Scientist: The target is a DUF6957 domain-containing protein, with this sequence: MLKDDSHSNRFFDRPEERMNLAGFTSLLSAGEKTSGCQLANPDAVALANLHFPSRAYCLVADWAILDIEVTTRQRKAITDRGLIPALVYALTVIEDSKGRFPPGDWVRTTLAVSFTHGCLFETKNTIYVLMGFGRRLRTDLDIALSLC

The starting minibinder is: SDDRAFRIRLKQIILLALLSASESQSDSEPPSGSTPEGRRQQRIARTAGEIVEERGITDLETVARIIIAIARRYRRNGHRLSDEEIAEIIREIV

Here is the predicted structure of the unmutated complex.
Amino acid sequence: MLKDDSHSNRFFDRPEERMNLAGFTSLLSAGEKTSGCQLANPDAVALANLHFPSRAYCLVADWAILDIEVTTRQRKAITDRGLIPALVYALTVIEDSKGRFPPGDWVRTTLAVSFTHGCLFETKNTIYVLMGFGRRLRTDLDIALSLC
Amino acid sequence: SDDRAFRIRLKQIILLALLSASESQSDSEPPSGSTPEGRRQQRIARTAGEIVEERGITDLETVARIIIAIARRYRRNGHRLSDEEIAEIIREIV
Repeated sequence: MLKDDSHSNRFFDRPEERMNLAGFTSLLSAGEKTSGCQLANPDAVALANLHFPSRAYCLVADWAILDIEVTTRQRKAITDRGLIPALVYALTVIEDSKGRFPPGDWVRTTLAVSFTHGCLFETKNTIYVLMGFGRRLRTDLDIALSLC
Repeated sequence: SDDRAFRIRLKQIILLALLSASESQSDSEPPSGSTPEGRRQQRIARTAGEIVEERGITDLETVARIIIAIARRYRRNGHRLSDEEIAEIIREIV
């Protein structure tokens, strides 16, 4: 086996690194712009409370929905747990009902239980209300599944 | 504008990479900036994003190489990475 000393490939000699490069390059491209909740914050809270009474809620901005590419076996494992292979990254917490995340904090959610009304991203512990506009991306399996 | 949207995406993807480098699996409370590690990750994402912007790095493959290098060094350093190390990584790639 001949070693390749090409300066252009020095940092990415391993196959898994090349796969991760394509995945991150794809994620850095623009995802689909997606509308969330256009209500004022108090009305967004009311919406969350209407559909999920007594649940913790968290209003967020600067969010992206990450649809996780999974195999058929992985999808079955996730759906058998009552979950959807999707999560949200949000750079800006607006208001967390339990005070867990101060305004301006960031959060990465766990996998969704449901996503309804175009803005109510339900996880096991929290209803995330996706305020304003964000992005929706399909993510690389190698990157995202380590988070599950 | 497009520049703001890119800065947001860049930070989100750096945070994704750092979380992937630091975690094996968890069903517990979601990661956030409320923990010391979450604050370190936010600082790293902010600093890296600022340097990429300051240097005018727009080639997405180059940005992806920077993200991977940062995440790898973060893992090797026991989930820490100084601003000086971030600048060094970016300088070596660019």

Colleague: All the structures and binding effects here are computed predictions, not measurements.

Scientist: The first trial is Asp27→Leu, in a binder loop. The aspartate forms a salt bridge with the target's Arg81. What happens?

Colleague: Predicted affinity rises sharply, and this becomes the best design so far. Leu27 has no steady partner on the target, so its own contacts don't explain the gain. The effect may be indirect: in the binder's first helix, Arg9 now rests against target Leu28, and Leu16 against target Phe24.

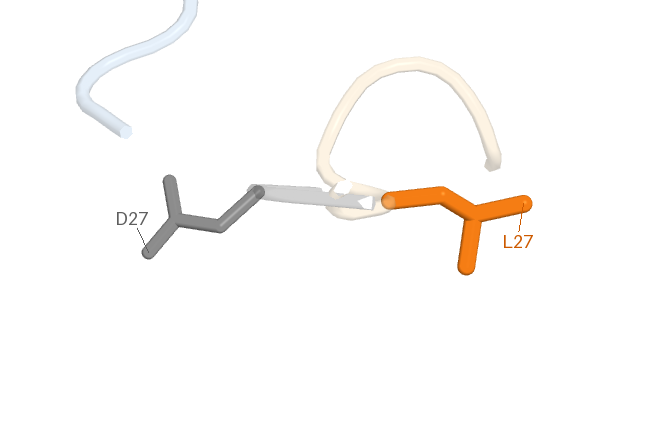
Asp27→Leu, with the old binder laid onto the new pose, the old side chain gray and the new one orange; target residues, blue in close-ups, are too distant to be drawn here. Here and below, any dashes link polar atoms that lie close in one sampled model; the discussion ignores those that don't recur across predictions.

Scientist: With Leu27 in place, what about Gly33→Ala? This loop glycine shares a backbone hydrogen bond with the target's Trp106.

Colleague: There is a steep fall in predicted affinity, so glycine stays. Alanine touches target Asp105 and Trp106, but the hydrogen bond is gone, and binder Pro30 leaves target Phe101 and Val107. Even a methyl group probably disturbs how this loop lies.

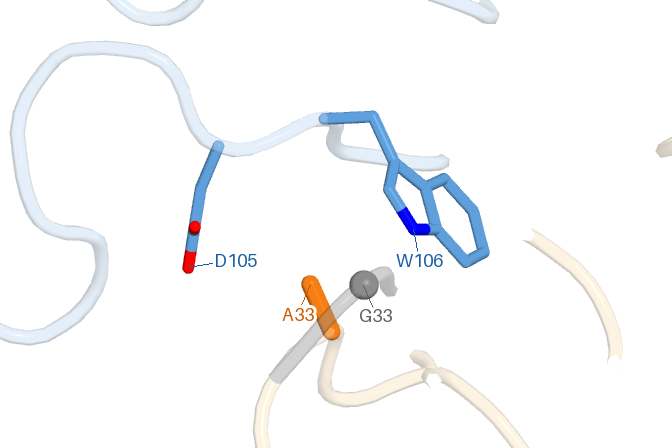
Gly33→Ala, with target Asp105 and Trp106.

Scientist: Next is Leu16→Arg, in the first helix, where leucine sits against the target's Phe24, Tyr89 and Ile143.

Colleague: Predicted affinity falls a long way, and the change is dropped. Arg16 finds no lasting contact, the binder shifts, and its Leu19 loses target Trp106. A charged group is probably too costly to bury among those hydrophobic side chains.

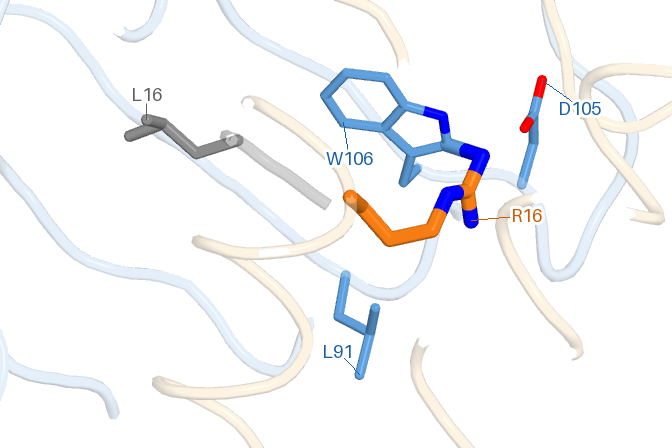
Leu16→Arg, with the old binder laid onto the new pose and target Leu91, Asp105 and Trp106 drawn.

Scientist: Its neighbor in the helix touches the target's Phe24. How does Ala17→Leu fare?

Colleague: It lowers predicted affinity greatly, so alanine remains. Leucine still meets Phe24 but adds no partner, while binder Leu16 loses that ring and binder Ala64 loses target Thr25. The extra bulk seems to push the surrounding contacts apart.

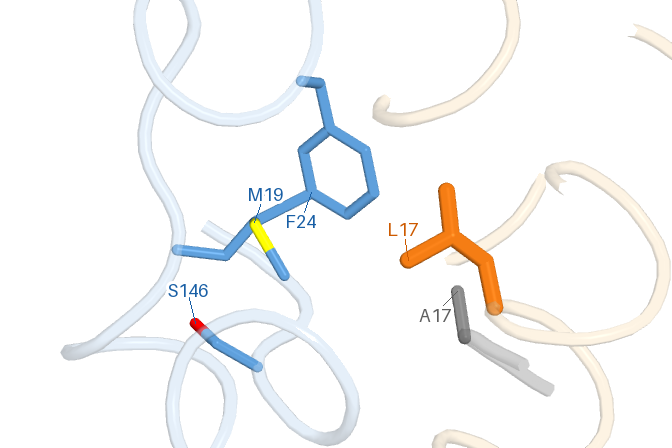
Ala17→Leu, with target Met19, Phe24 and Ser146.

Scientist: In the same helix, Gln12 hydrogen-bonds to the backbone of target Asp62 and leans on target Leu91. What does Gln12→Met do?

Colleague: Predicted affinity falls heavily, and glutamine is kept. Methionine spreads across the target's Trp63, Ala64, Tyr89 and Leu91, but its side chain cannot donate a hydrogen bond. Broader nonpolar contact apparently fails to replace a polar link that may hold the helix in position.

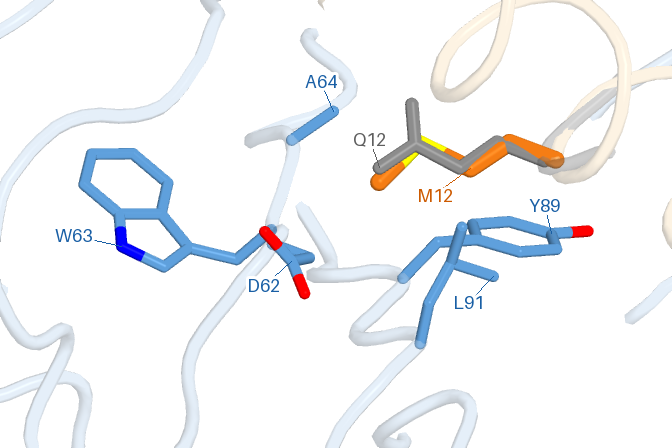
Gln12→Met, with target Asp62, Trp63, Ala64, Tyr89 and Leu91.

Scientist: And Glu23→Ile? That glutamate lies in the binder's loop, with no consistent target contact.

Colleague: The result is a large fall in predicted affinity, so it isn't adopted. Isoleucine reaches target Leu141, but the binder moves, and its Arg9, Leu16 and Leu19 lose their packing against target Leu28, Phe24 and Trp106, respectively. The new contact may come at the expense of the first helix's fit.

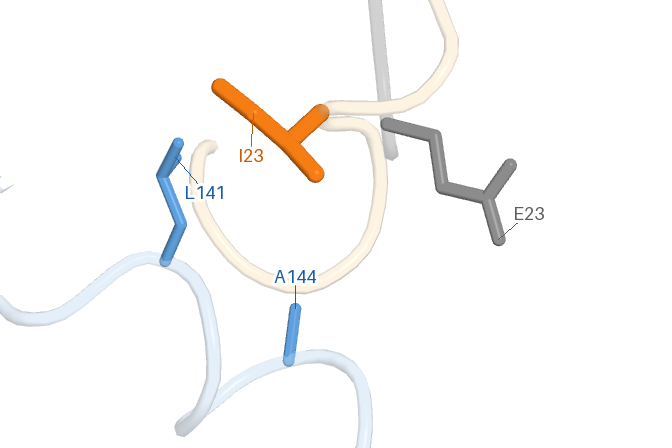
Glu23→Ile, with the old binder laid onto the new pose and target Leu141 and Ala144 drawn.

Scientist: Back in the first helix, there is Lys11→Glu. The lysine rests against the target's Leu91.

Colleague: Predicted affinity rises, and Glu11 joins Leu27 in the best design so far. Glutamate touches the same Leu91 and forms no salt bridge, so the contacts offer no clear explanation. One possibility is that it eases the crowding of positive charge in this arginine-rich stretch of the binder.

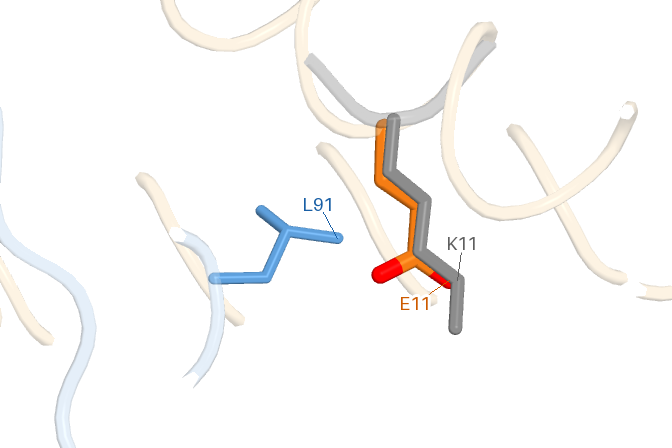
Lys11→Glu, with target Leu91.

Scientist: Near the start of that helix, Arg4 makes a salt bridge with target Asp62. What comes of Arg4→Tyr?

Colleague: Predicted affinity is about level, and arginine stays. Tyrosine has no stable target contact, and binder Gln25 loses a hydrogen bond to target Arg108. The salt bridge seems to contribute little, as is common for charge pairs exposed to water.

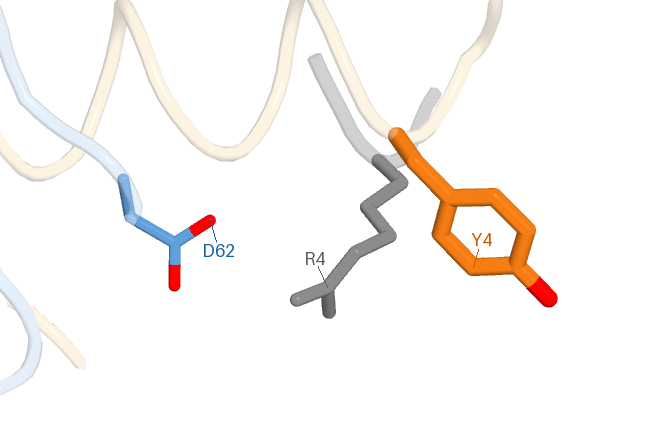
Arg4→Tyr, with target Asp62.

Scientist: Leu27→Asp restores the original loop residue. In the best design so far, the leucine now lies against target Cys148.

Colleague: Predicted affinity falls, so leucine is retained. Aspartate only grazes target Thr110 and does not recover its bridge to target Arg81. Together with the first trial, this suggests that a nonpolar side chain suits the position better than a negative one.

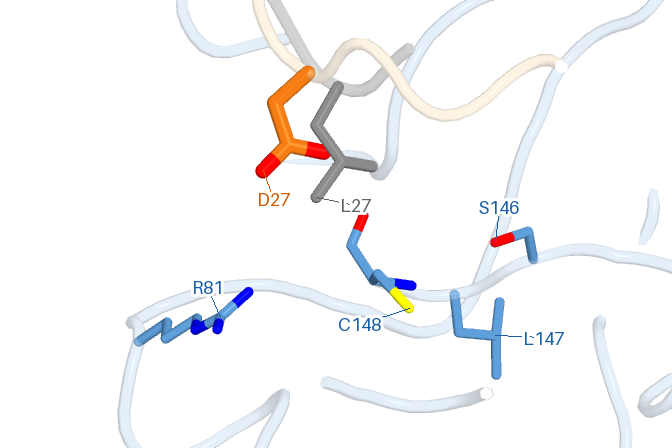
Leu27→Asp, with target Arg81, Ser146, Leu147 and Cys148.

Scientist: Nearby in the loop, Gln25 has that hydrogen bond to the target's Arg108. What about Gln25→Ile?

Colleague: That brings predicted affinity down sharply, and it is discarded. Isoleucine merely brushes Arg108. Its side chain cannot accept a hydrogen bond, so the loop probably loses a useful tether.

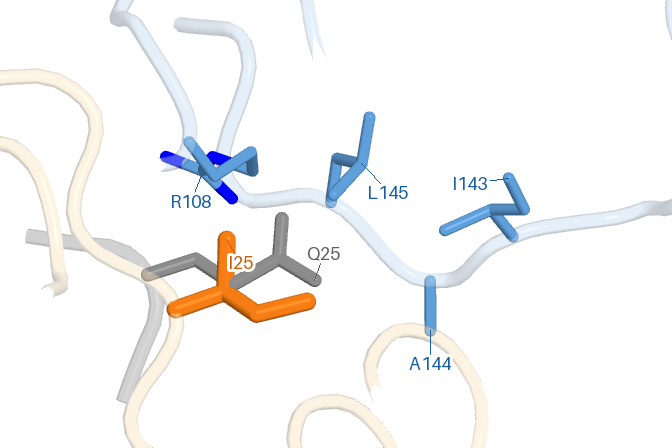
Gln25→Ile, with target Arg108, Ile143, Ala144 and Leu145.

Scientist: Gly33→Ala comes up again, now with Glu11 in the binder. The glycine still has its backbone bond to target Trp106.

Colleague: Once more predicted affinity falls steeply, and glycine stays. Alanine again contacts target Asp105 and Trp106 without that bond. The repeat supports the idea that the loop needs glycine's small size or backbone freedom here.

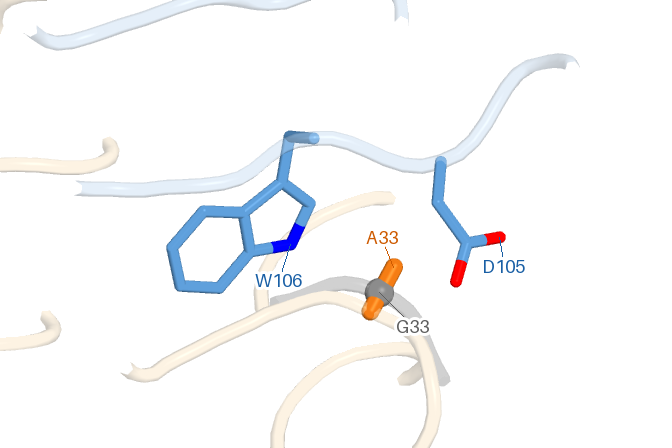
Gly33→Ala in this trial, with target Asp105 and Trp106.

Scientist: Then Gln25→Ser, again replacing the loop glutamine that bonds to target Arg108?

Colleague: Predicted affinity falls, though less than with isoleucine, and glutamine remains. Serine hydrogen-bonds to the backbone of target Ser146 instead, and binder Arg75 gains a salt bridge with target Glu16. A short polar side chain may make up only partly for the lost link to Arg108.

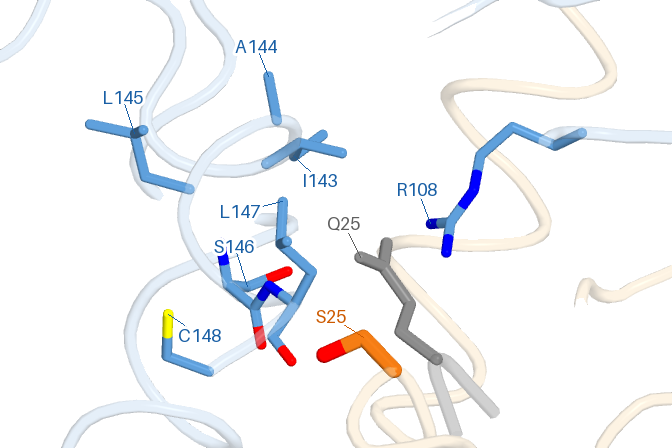
Gln25→Ser, with target Arg108 and the stretch from Ile143 to Cys148.

Scientist: Further along the loop is Pro31→Leu. Proline lies against the target's Trp106 and Arg108, and shares a backbone hydrogen bond with that arginine.

Colleague: This raises predicted affinity, so the best design so far now includes Leu31. Leucine keeps the same contacts, and the differences lie elsewhere. Binder Leu15 gains packing and a backbone hydrogen bond with target Tyr89, while binder Leu16 trades Tyr89 for target Leu66. The binder's Leu19 loses Trp106, and its Gln25 loses the bond to Arg108. Removing the rigid proline may let the loop and helix settle more favorably.

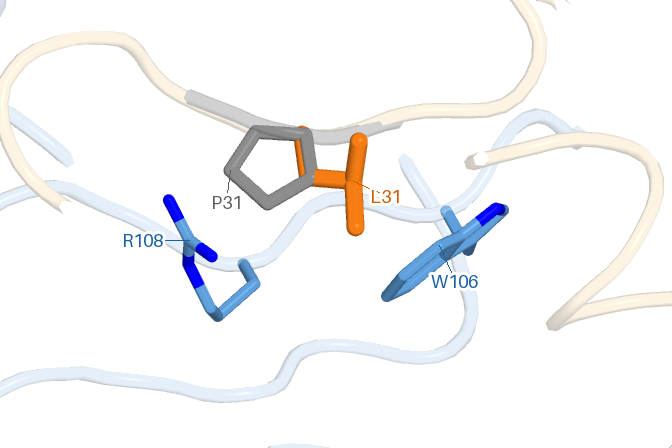
Pro31→Leu, with target Trp106 and Arg108.

Scientist: In the first helix, Leu16 now sits among the target's Leu66, Thr139 and Leu141. How does Leu16→Arg do in that setting?

Colleague: Predicted affinity takes another large fall, and leucine is kept. Arginine lies against target Tyr89, but the binder shifts. Its Ser32 and Ser34 gain hydrogen bonds to target Asp105, while its first helix loses contacts with target Asp62 and Leu28. In both settings, this position seems to need a hydrophobic residue.

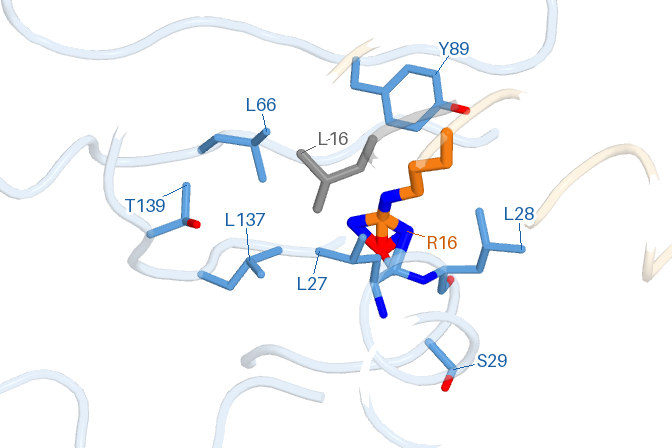
Leu16→Arg, with target residues including Leu28, Leu66, Tyr89 and Thr139.

Scientist: What about Gln25→Thr? By now this loop glutamine only skims the target's Arg108 and Ala144.

Colleague: Predicted affinity hardly moves, so the change isn't carried forward. Threonine's backbone hydrogen-bonds to the backbones of target Ala144 and Ser146, and binder Leu27 picks up target Leu111. With glutamine's bond to Arg108 already gone, there is probably less to lose than in the isoleucine and serine trials.

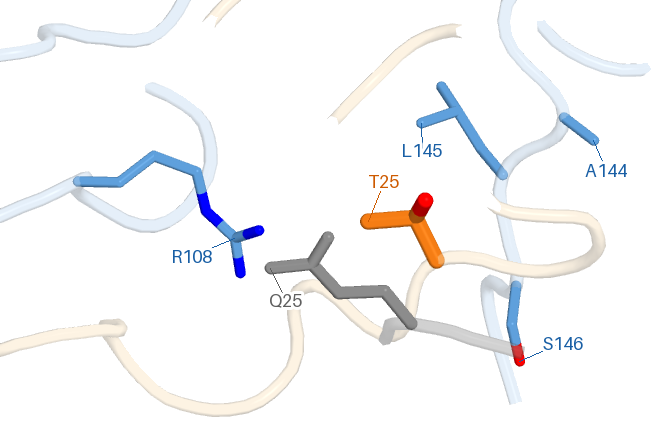
Gln25→Thr, with target Arg108, Ala144, Leu145 and Ser146.

Scientist: Next, Ile13→Leu in the first helix, where isoleucine nestles against the target's Phe24, Leu27 and Leu28.

Colleague: There is no real difference in predicted affinity, and isoleucine stays. Leucine meets the same target residues, suggesting that this hydrophobic patch accepts either shape at the same size.

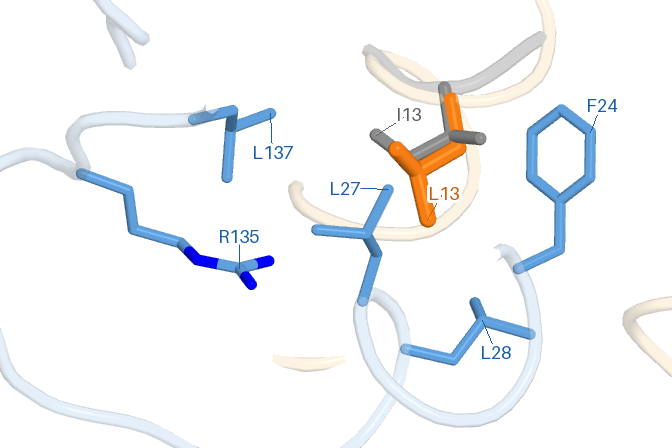
Ile13→Leu, with target Phe24, Leu27, Leu28, Arg135 and Leu137.

Scientist: And Ala5→Glu, early in that helix? The alanine has no regular partner on the target.

Colleague: Predicted affinity is essentially unchanged, so alanine remains. Glutamate forms a salt bridge with target Lys33, but the attraction may only just repay the cost of drawing both charges away from water.

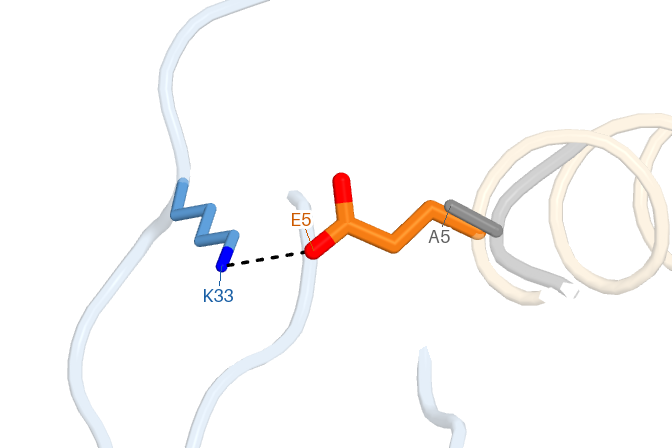
Ala5→Glu, with target Lys33.

Scientist: Which design is best overall?

Colleague: The one carrying Asp27→Leu, Lys11→Glu and Pro31→Leu. Its predicted affinity is far above that of the starting design, and its interface is modelled with confidence.

Its sequence is: SDDRAFRIRLEQIILLALLSASESQSLSEPLSGSTPEGRRQQRIARTAGEIVEERGITDLETVARIIIAIARRYRRNGHRLSDEEIAEIIREIV

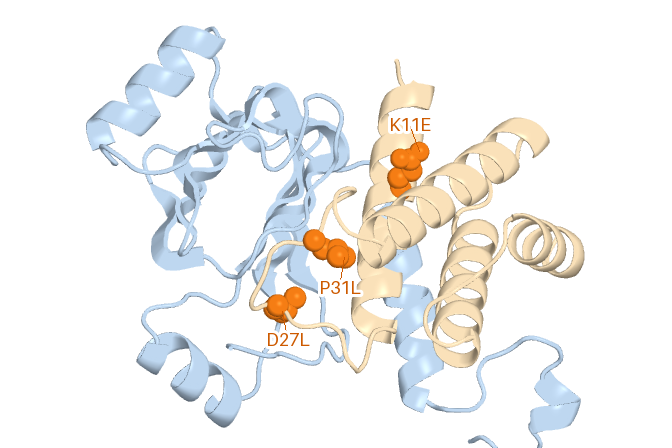
The whole final complex, with the target pale blue, the binder pale orange and the side chains that differ from the start as orange spheres.

Scientist: So what does this target want from a binder?

Colleague: The predictions favor a closely fitted hydrophobic face. In the binder's first helix, that means isoleucine or leucine at 13 and a small alanine at 17, both against target Phe24, with leucine at 16 against target Leu66, Thr139 and Leu141. Binder Leu15 and Leu19 cover target Tyr89, and the third helix covers target Leu21, Phe24 and Leu28, though no trial changes those binder residues. Position 12 favors glutamine, which bonds to the target's backbone, and position 11 favors glutamate over lysine.

In the binder's loop, the predictions favor leucine at 27, which ends up against target Leu87, Arg108 and Leu145, leucine at 31 beside target Trp106 and Arg108, and glycine at 33. Glutamine at 25 seems to matter while it bonds to Arg108.

They disfavor arginine at binder position 16, added bulk at 17 or 33, and the hydrophobic replacements tried at 12, 23 and 25. Salt bridges from positions 4 and 5 make little predicted difference. Above all, they argue against gaining a new contact at the cost of the packing and hydrogen bonds already in place.